# A minibinder against Golgi-specific brefeldin A-resistance guanine nucleotide exchange factor 1

The starting design is a 69-residue minibinder whose three helices lie against a largely helical segment of Golgi-specific brefeldin A-resistance guanine nucleotide exchange factor 1 (GBF1).

Target sequence: MVDKNIYIVQGEIGTVVGSIKRNSRWNTHTPLDEEQDPLLNSFGNLKEILNSIKELSDIEPNIFLRPFLEVVRSEDTTGPITGLALTSVNKFLSYGLIDVTASATLHKEPEL

Starting design: MESEEEEEEEEEARESLRELLQEFARMAQLRPENKPGAKKFRREFIRRLKEAEGGGFKAIVALLISLLQ

Here is the predicted structure of the unmutated complex.
Amino acid sequence: MVDKNIYIVQGEIGTVVGSIKRNSRWNTHTPLDEEQDPLLNSFGNLKEILNSIKELSDIEPNIFLRPFLEVVRSEDTTGPITGLALTSVNKFLSYGLIDVTASATLHKEPEL
Amino acid sequence: MESEEEEEEEEEARESLRELLQEFARMAQLRPENKPGAKKFRREFIRRLKEAEGGGFKAIVALLISLLQ
């Protein structure tokens, strides 16, 4: 049984990655060189991490936030894609996935 | 012990940060589509996050700032 929170993050990856790939096609050719696109590479690494864990709380929040904030930090992406990434971060906040007060995941029970 | 006061403070801070993120998600779509525009957007977002850092969700705000720099 996979943690629903992992599914939420995976869904947001798909939304942002899909938009990045569509924007790349508009710029001419799409030879899908994901290794040359640092944003796509960053999301790819996160996808592998998410496939290797059982619960989202097994990783620090920065691990799943970083690819989205790299989109926001990027000078080479578009405003609409930047907005999608911030919307994703906002969803993570709204669902309580970004829990740094319980980041000491070693001994604490969630919420108590 | 968990207190109702702590839960209320956390919810208020979360809502305030949510509103900031929502504001900037909308503003992102309107920014100029060039490198100076992207830079100005990020700079303004970091500035607003730093203003919020004195609030109840300081750790999350600091994390966001660190990932944007």

Binder helix 1 runs along the target from Thr82 to Ser94, and the loop after it meets the target loop at Thr77 to Gly79. Helix 2 brings basic side chains to target Glu75 and phenylalanines to target Leu86. Helix 3 sets aliphatic residues against a patch that includes target Leu65, Leu69 and Ile98.

All structures and outcomes here are computed predictions, so real binding may differ. Each mutant is built on and compared with the reference, the best design up to that point.

## 1. L21G

Binder Leu21, in helix 1, rests against target Val89 and Asn90. With glycine here, the mutant ranks far lower than the starting design. Gly21 only grazes Asn90, and binder Phe41 loses contact with target Thr82. Removing the side chain probably leaves a hollow in the interface, and glycine may also loosen the helix.

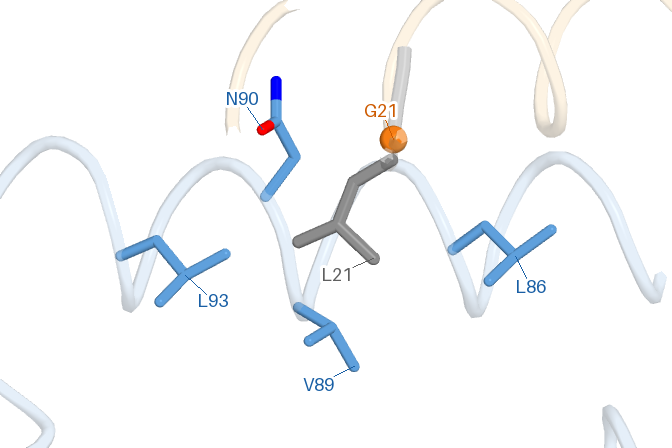
L21G beside target Leu86, Val89, Asn90 and Leu93, with the old side chain in gray, the new residue in orange and the target's residues in blue. These views use one predicted model apiece and draw its polar contacts as dashes; the discussion ignores those that don't recur across predictions.

## 2. L21F/R31Q/L64F

Binder Leu21 contacts target Val89 and Asn90, loop residue Arg31 hydrogen-bonds to the target's Thr77 backbone, and Leu64 in helix 3 only brushes the target. The combination ranks worse. Both phenylalanines gain hydrophobic contacts and Gln31 makes a backbone bond with target Gly79, but the Thr77 bond goes, as does binder Glu33's hold on the target loop. The extra packing may not repay those losses.

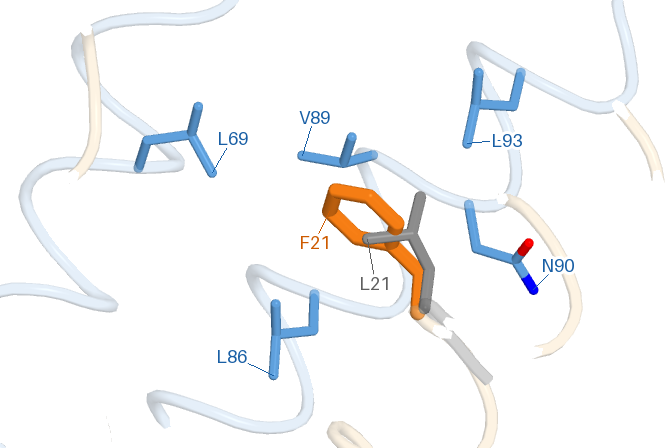
L21F with target Leu69, Leu86, Val89, Asn90 and Leu93.

## 3. R18S/E33T/K39R

In the binder, Arg18 of helix 1 lies across target Asn90, Leu93 and Ser94, loop residue Glu33 meets target Thr78 and Gly79, and Lys39 of helix 2 touches target Glu75. This mutant ranks higher and becomes the reference.

Ser18 hydrogen-bonds to Asn90, Thr33 keeps the Thr78 contact, and Arg39 forms a salt bridge with Glu75. Binder Arg31 also gains a hydrogen bond to target Thr82. Better polar pairing and one less negative charge near the acidic target loop plausibly help, though no single mutation can be credited.

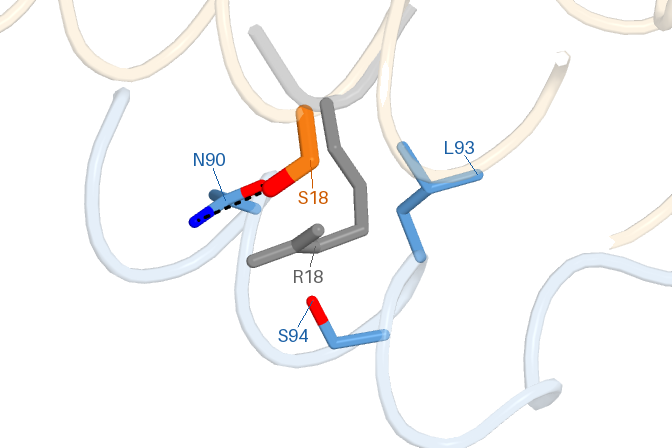
R18S with target Asn90, Leu93 and Ser94.

## 4. L21D/A38N/F57Y

Binder Leu21 sits on target Val89 and Asn90, Ala38 of helix 2 on target Glu75, and loop residue Phe57 on target Leu93. The calculation strongly disfavors the mutant. It yields no reliable placement of the binder, so new contacts cannot be read. Burying a charge at position 21 is one likely cost.

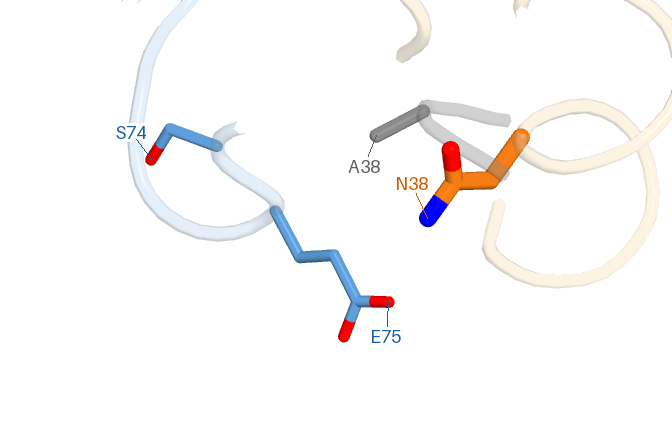
A38N near target Ser74 and Glu75, with the mutant laid onto the reference pose.

## 5. L64I

Binder Leu64 is only just within reach of target Leu65, Leu69 and Val89. Isoleucine leaves the ranking essentially unchanged, and the mutation is not kept. Ile64 settles against Leu69, but exchanging such similar side chains seems to matter little here.

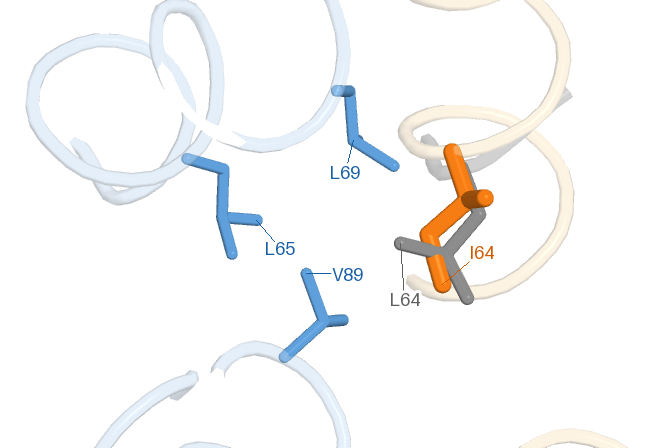
L64I with target Leu65, Leu69 and Val89.

## 6. S18D/N34I/A59T

Binder Ser18 hydrogen-bonds to target Asn90, loop residue Asn34 skims target Glu75, and Ala59 of helix 3 touches target Val100. Together the mutations rank much worse. Asp18 and Thr59 keep those partners, while Ile34 has no stable contact. Binder Arg31 loses target Thr77, Gly79 and Thr82, which suggests a disturbed binder loop, perhaps from the nearby isoleucine.

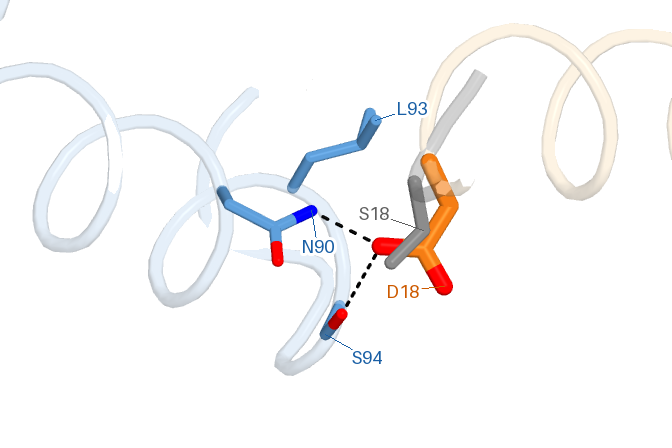
S18D with target Asn90, Leu93 and Ser94.

## 7. L17R

In helix 1, binder Leu17 leans on target Leu93. Arginine is predicted to diminish binding sharply. Arg17 makes only glancing contact with target Asn90 and Leu93, and binder Arg14 also comes off Leu93. A charged side chain is probably a poor cover for this hydrophobic spot.

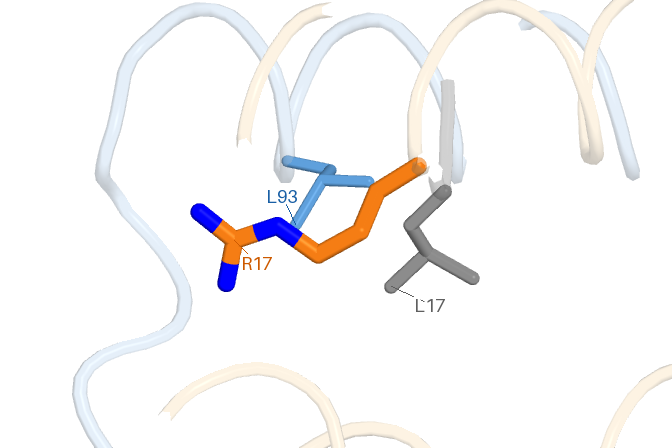
L17R with target Leu93.

## 8. L68F

Near the end of helix 3, binder Leu68 touches target Val72 and makes a backbone hydrogen bond to target Arg73. The mutant ranks lower. Phe68 keeps both interactions and adds packing against Arg73. Binder Arg42 gains a salt bridge with target Glu75, while binder Lys35 leaves that residue. These contacts do not readily explain the drop.

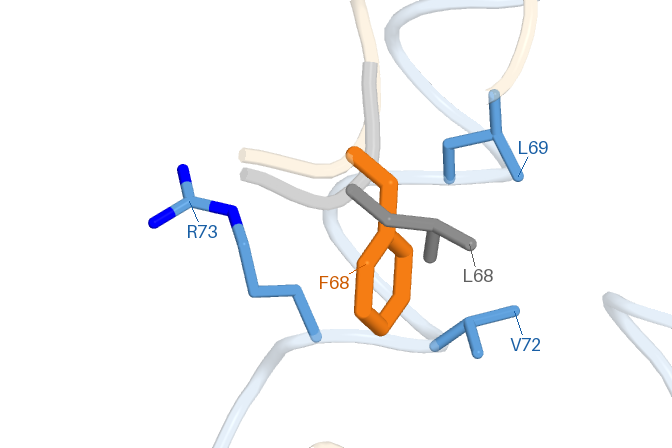
L68F with target Leu69, Val72 and Arg73.

## 9. G56P

Binder Gly56, in the loop before helix 3, has no lasting contact with the target. Proline is favored by the calculation, and this mutant is the new reference. Pro56 hardly reaches target Val100, but neighboring Phe57 now packs there. Binder Arg14 gains a hydrogen bond to the target's Leu93 backbone, and Arg31 gains one to target Thr77. Proline may act indirectly, stiffening the loop in a useful shape.

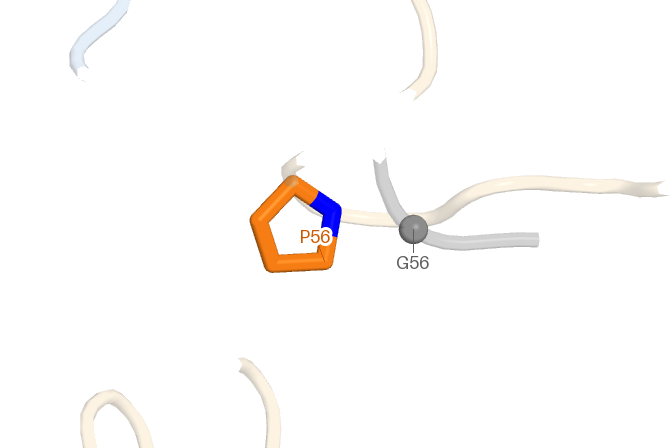
G56P, with the earlier binder laid onto the mutant's pose and no target residue close enough to draw.

## 10. L17Y/I60Y/L67Q

Binder Leu17 contacts target Leu93. In helix 3, Ile60 meets target Ile98, and Leu67 spans target Leu65, Arg66 and Leu69. The mutant ranks worse. Tyr60 extends to Leu65 and Leu93, but Tyr17 scarcely meets Leu93 and Gln67 retains only Leu69. Losing the fit of the two leucines likely outweighs what the ring at position 60 adds.

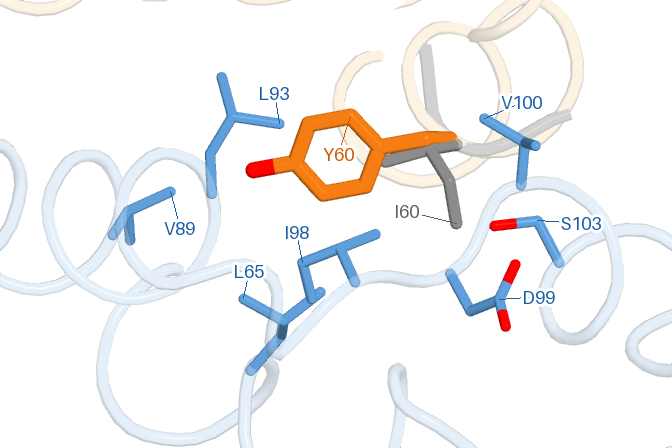
I60Y with target Leu65, Val89, Leu93, Ile98, Asp99, Val100 and Ser103.

## 11. A25G/K35Y/I60Q

Binder Ala25, in helix 1, lies lightly over target Gly83, Leu86 and Thr87. Lys35 of helix 2 touches target Glu75 and forms a salt bridge with Asp76, while Ile60 rests on target Ile98. This set ranks far lower.

Tyr35 stays on Glu75 without the salt bridge, Gln60 adds a bond to the Ile98 backbone, and binder Arg31 loses its bonds to target Thr77. The missing charge pair and a glycine within the helix could both contribute.

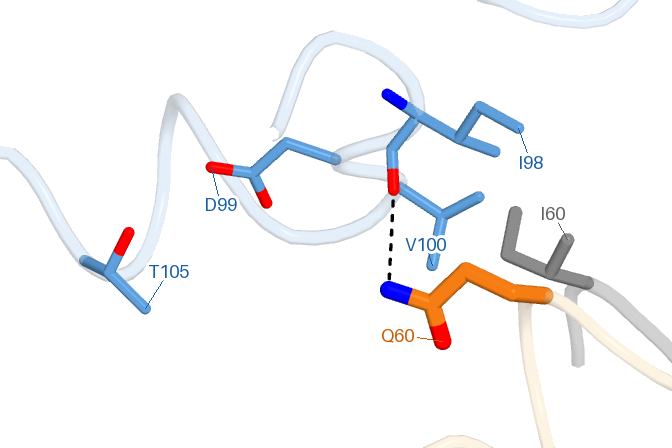
I60Q with target Ile98, Asp99, Val100 and Thr105.

## 12. F45S

From helix 2, binder Phe45 bridges target Val72 and Leu86. Serine is predicted to diminish binding. Ser45 makes no consistent contact, presumably because it is too short and polar to fill the space between these hydrophobic side chains.

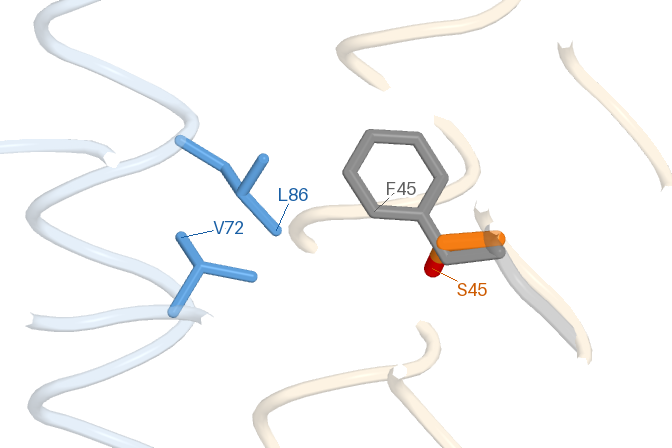
F45S with target Val72 and Leu86.

## 13. Q29L/T33Q/L68I

Binder Gln29, late in helix 1, grazes target Gly79, Pro80 and Gly83. Thr33 touches target Thr78, and Leu68 covers target Leu69 and Val72. The calculation disfavors the combination. Leu29 packs against Pro80, Gln33 bonds to the Gly79 backbone, and Ile68 keeps the leucine's partners. Binder Arg31, however, loses part of its network, including the bond to target Thr82, possibly because its new neighbors displace it.

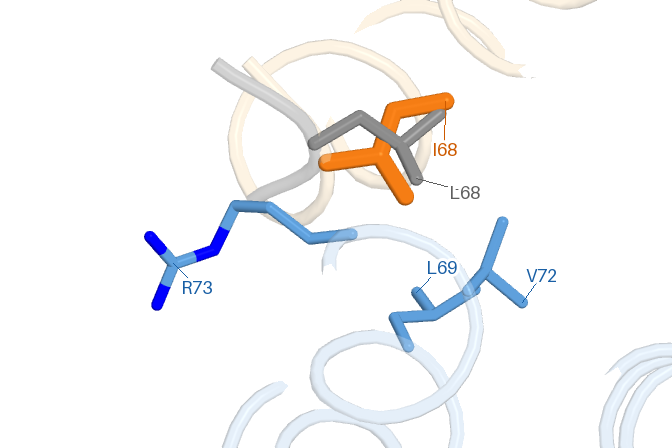
L68I with target Leu69, Val72 and Arg73.

## 14. L17E

Binder Leu17, which lies against target Leu93, becomes an acid. The mutant ranks much lower. Glu17 all but loses that contact, and binder Arg14 no longer bonds to the Leu93 backbone. Since arginine fares similarly, the position appears to need hydrophobic packing that neither charge supplies.

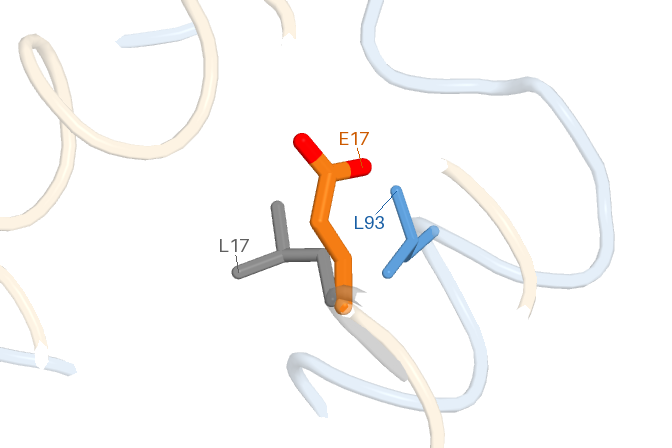
L17E with target Leu93.

## 15. R31Y/F45Y/F57L

Binder Arg31 hydrogen-bonds to target Thr77 and Thr82, Phe45 covers target Val72 and Leu86, and Phe57 covers target Leu93 and Val100. The result ranks far worse than the reference. Tyr45 keeps its partners, but Tyr31 merely brushes target Gly79, Leu57 disengages, and binder Phe41 comes off Thr82 and Leu86. The penalty probably reflects losses across the interface.

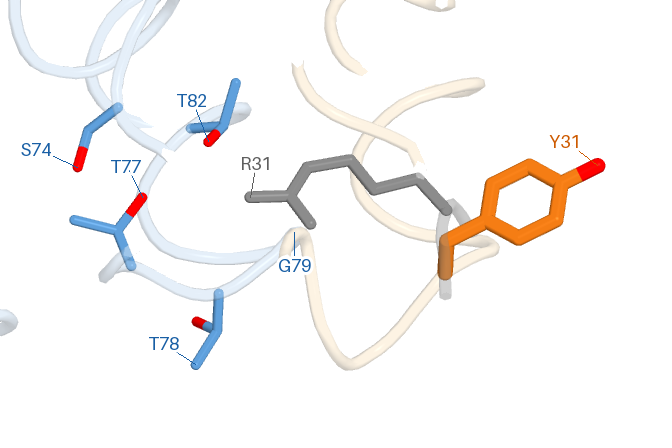
R31Y with target Ser74, Thr77, Thr78, Gly79 and Thr82.

## 16. R31A

Binder Arg31 lies on target Gly79 and hydrogen-bonds to Thr82 and to both the backbone and side chain of Thr77. Alanine is strongly disfavored by the calculation. Ala31 has no persistent contact with the target. This mutation isolates position 31 and suggests that arginine's reach and hydrogen-bond donors anchor the binder to the target loop.

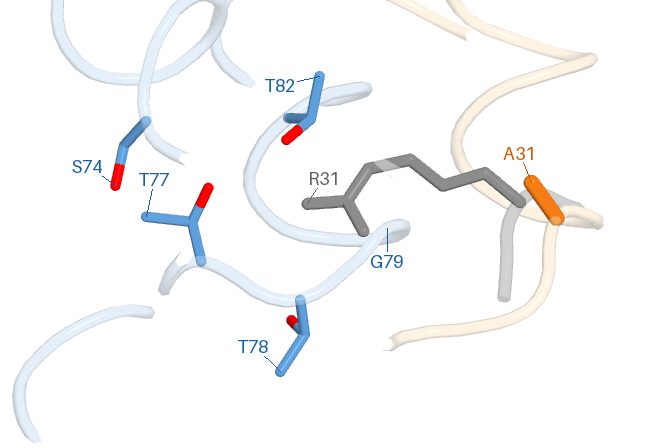
R31A with target Ser74, Thr77, Thr78, Gly79 and Thr82.

## 17. L21Y/R31L/F57R

Binder Leu21 meets target Val89 and Asn90, Arg31 bonds to target Thr77 and Thr82, and Phe57 lies on target Leu93 and Val100. The mutant ranks far lower, and its position on the target is too uncertain to assign contacts. Likely costs include crowding at position 21, lost donors at 31 and a charge facing hydrophobic surface at 57.

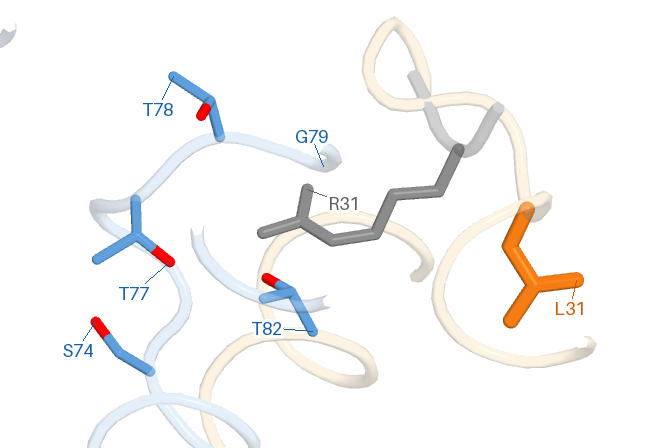
R31L near target Ser74, Thr77, Thr78, Gly79 and Thr82, with the mutant laid onto the reference pose.

## 18. R42Y

In helix 2, binder Arg42 runs alongside target Arg73 and forms a salt bridge with Glu75. Tyrosine is predicted to diminish binding greatly. Tyr42 stays against Arg73 but cannot pair charges with Glu75, and binder Phe57 loses target Leu93 and Val100. The salt bridge seems to matter more than any repulsion between the arginines.

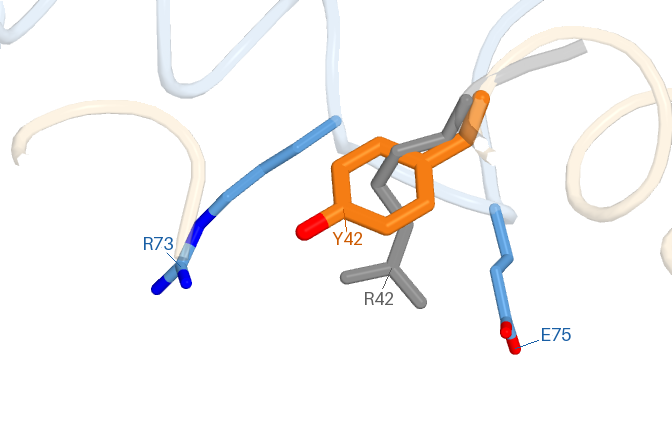
R42Y with target Arg73 and Glu75.

## 19. R14K

Binder Arg14, in helix 1, contacts target Leu93 and Ser94 and hydrogen-bonds to the Leu93 backbone. The lysine mutant ranks worse. Lys14 preserves the charge and packing but not the hydrogen bond, and binder Phe57 slips off Leu93. Arginine's longer, branched tip probably reaches the backbone more easily.

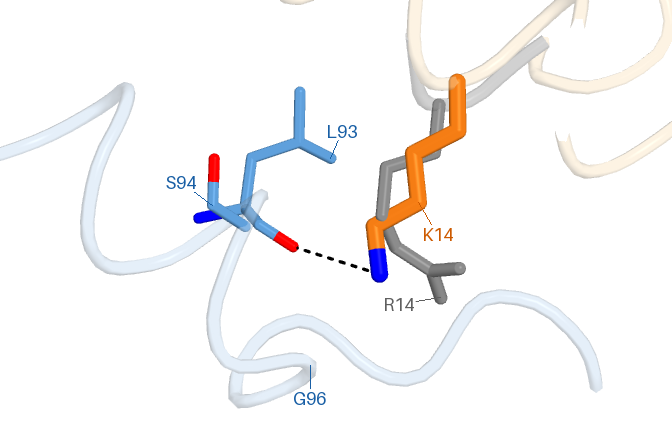
R14K with target Leu93, Ser94 and Gly96.

## The final design

The best design is mutant 9, which carries R18S/E33T/K39R/G56P. It ranks far higher than the starting design, and its interface is predicted with confidence.

Final sequence: MESEEEEEEEEEARESLSELLQEFARMAQLRPTNKPGARKFRREFIRRLKEAEGGPFKAIVALLISLLQ

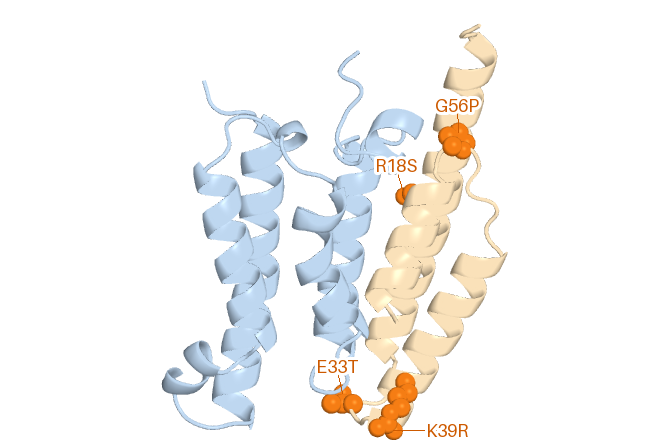
The final complex, with the target in pale blue, the binder in pale orange and the side chains that differ from the start as orange spheres.

## What this target wants from a binder

Over the target's helices, the predictions favor well-fitted hydrophobic side chains. Single mutations support binder Leu17 on target Leu93, Leu21 on target Val89 and Asn90, and Phe45 on target Val72 and Leu86. Binder Phe41, Phe57, Ile60 and Leu67 extend this surface, though none is tested alone. Position 64 accepts leucine or isoleucine, while 68 ranks better with leucine than with phenylalanine.

At the target loop, the predictions favor long, basic side chains, above all binder Arg31 bonding to target Thr77 and Thr82, and Arg42 pairing with target Glu75. Binder Lys35 and Arg39 add salt bridges to target Asp76 and Glu75, although Arg39, Ser18 and Thr33 are supported only as a group. Elsewhere in the binder, arginine is preferred to lysine at 14, and proline to glycine at 56.

The calculation disfavors charge at binder position 17, truncation at 21, 31 or 45, and tyrosine in place of Arg42. Mutants that disturb Arg31 indirectly also rank lower, and added aromatic contact is not in itself a sign of better predicted binding.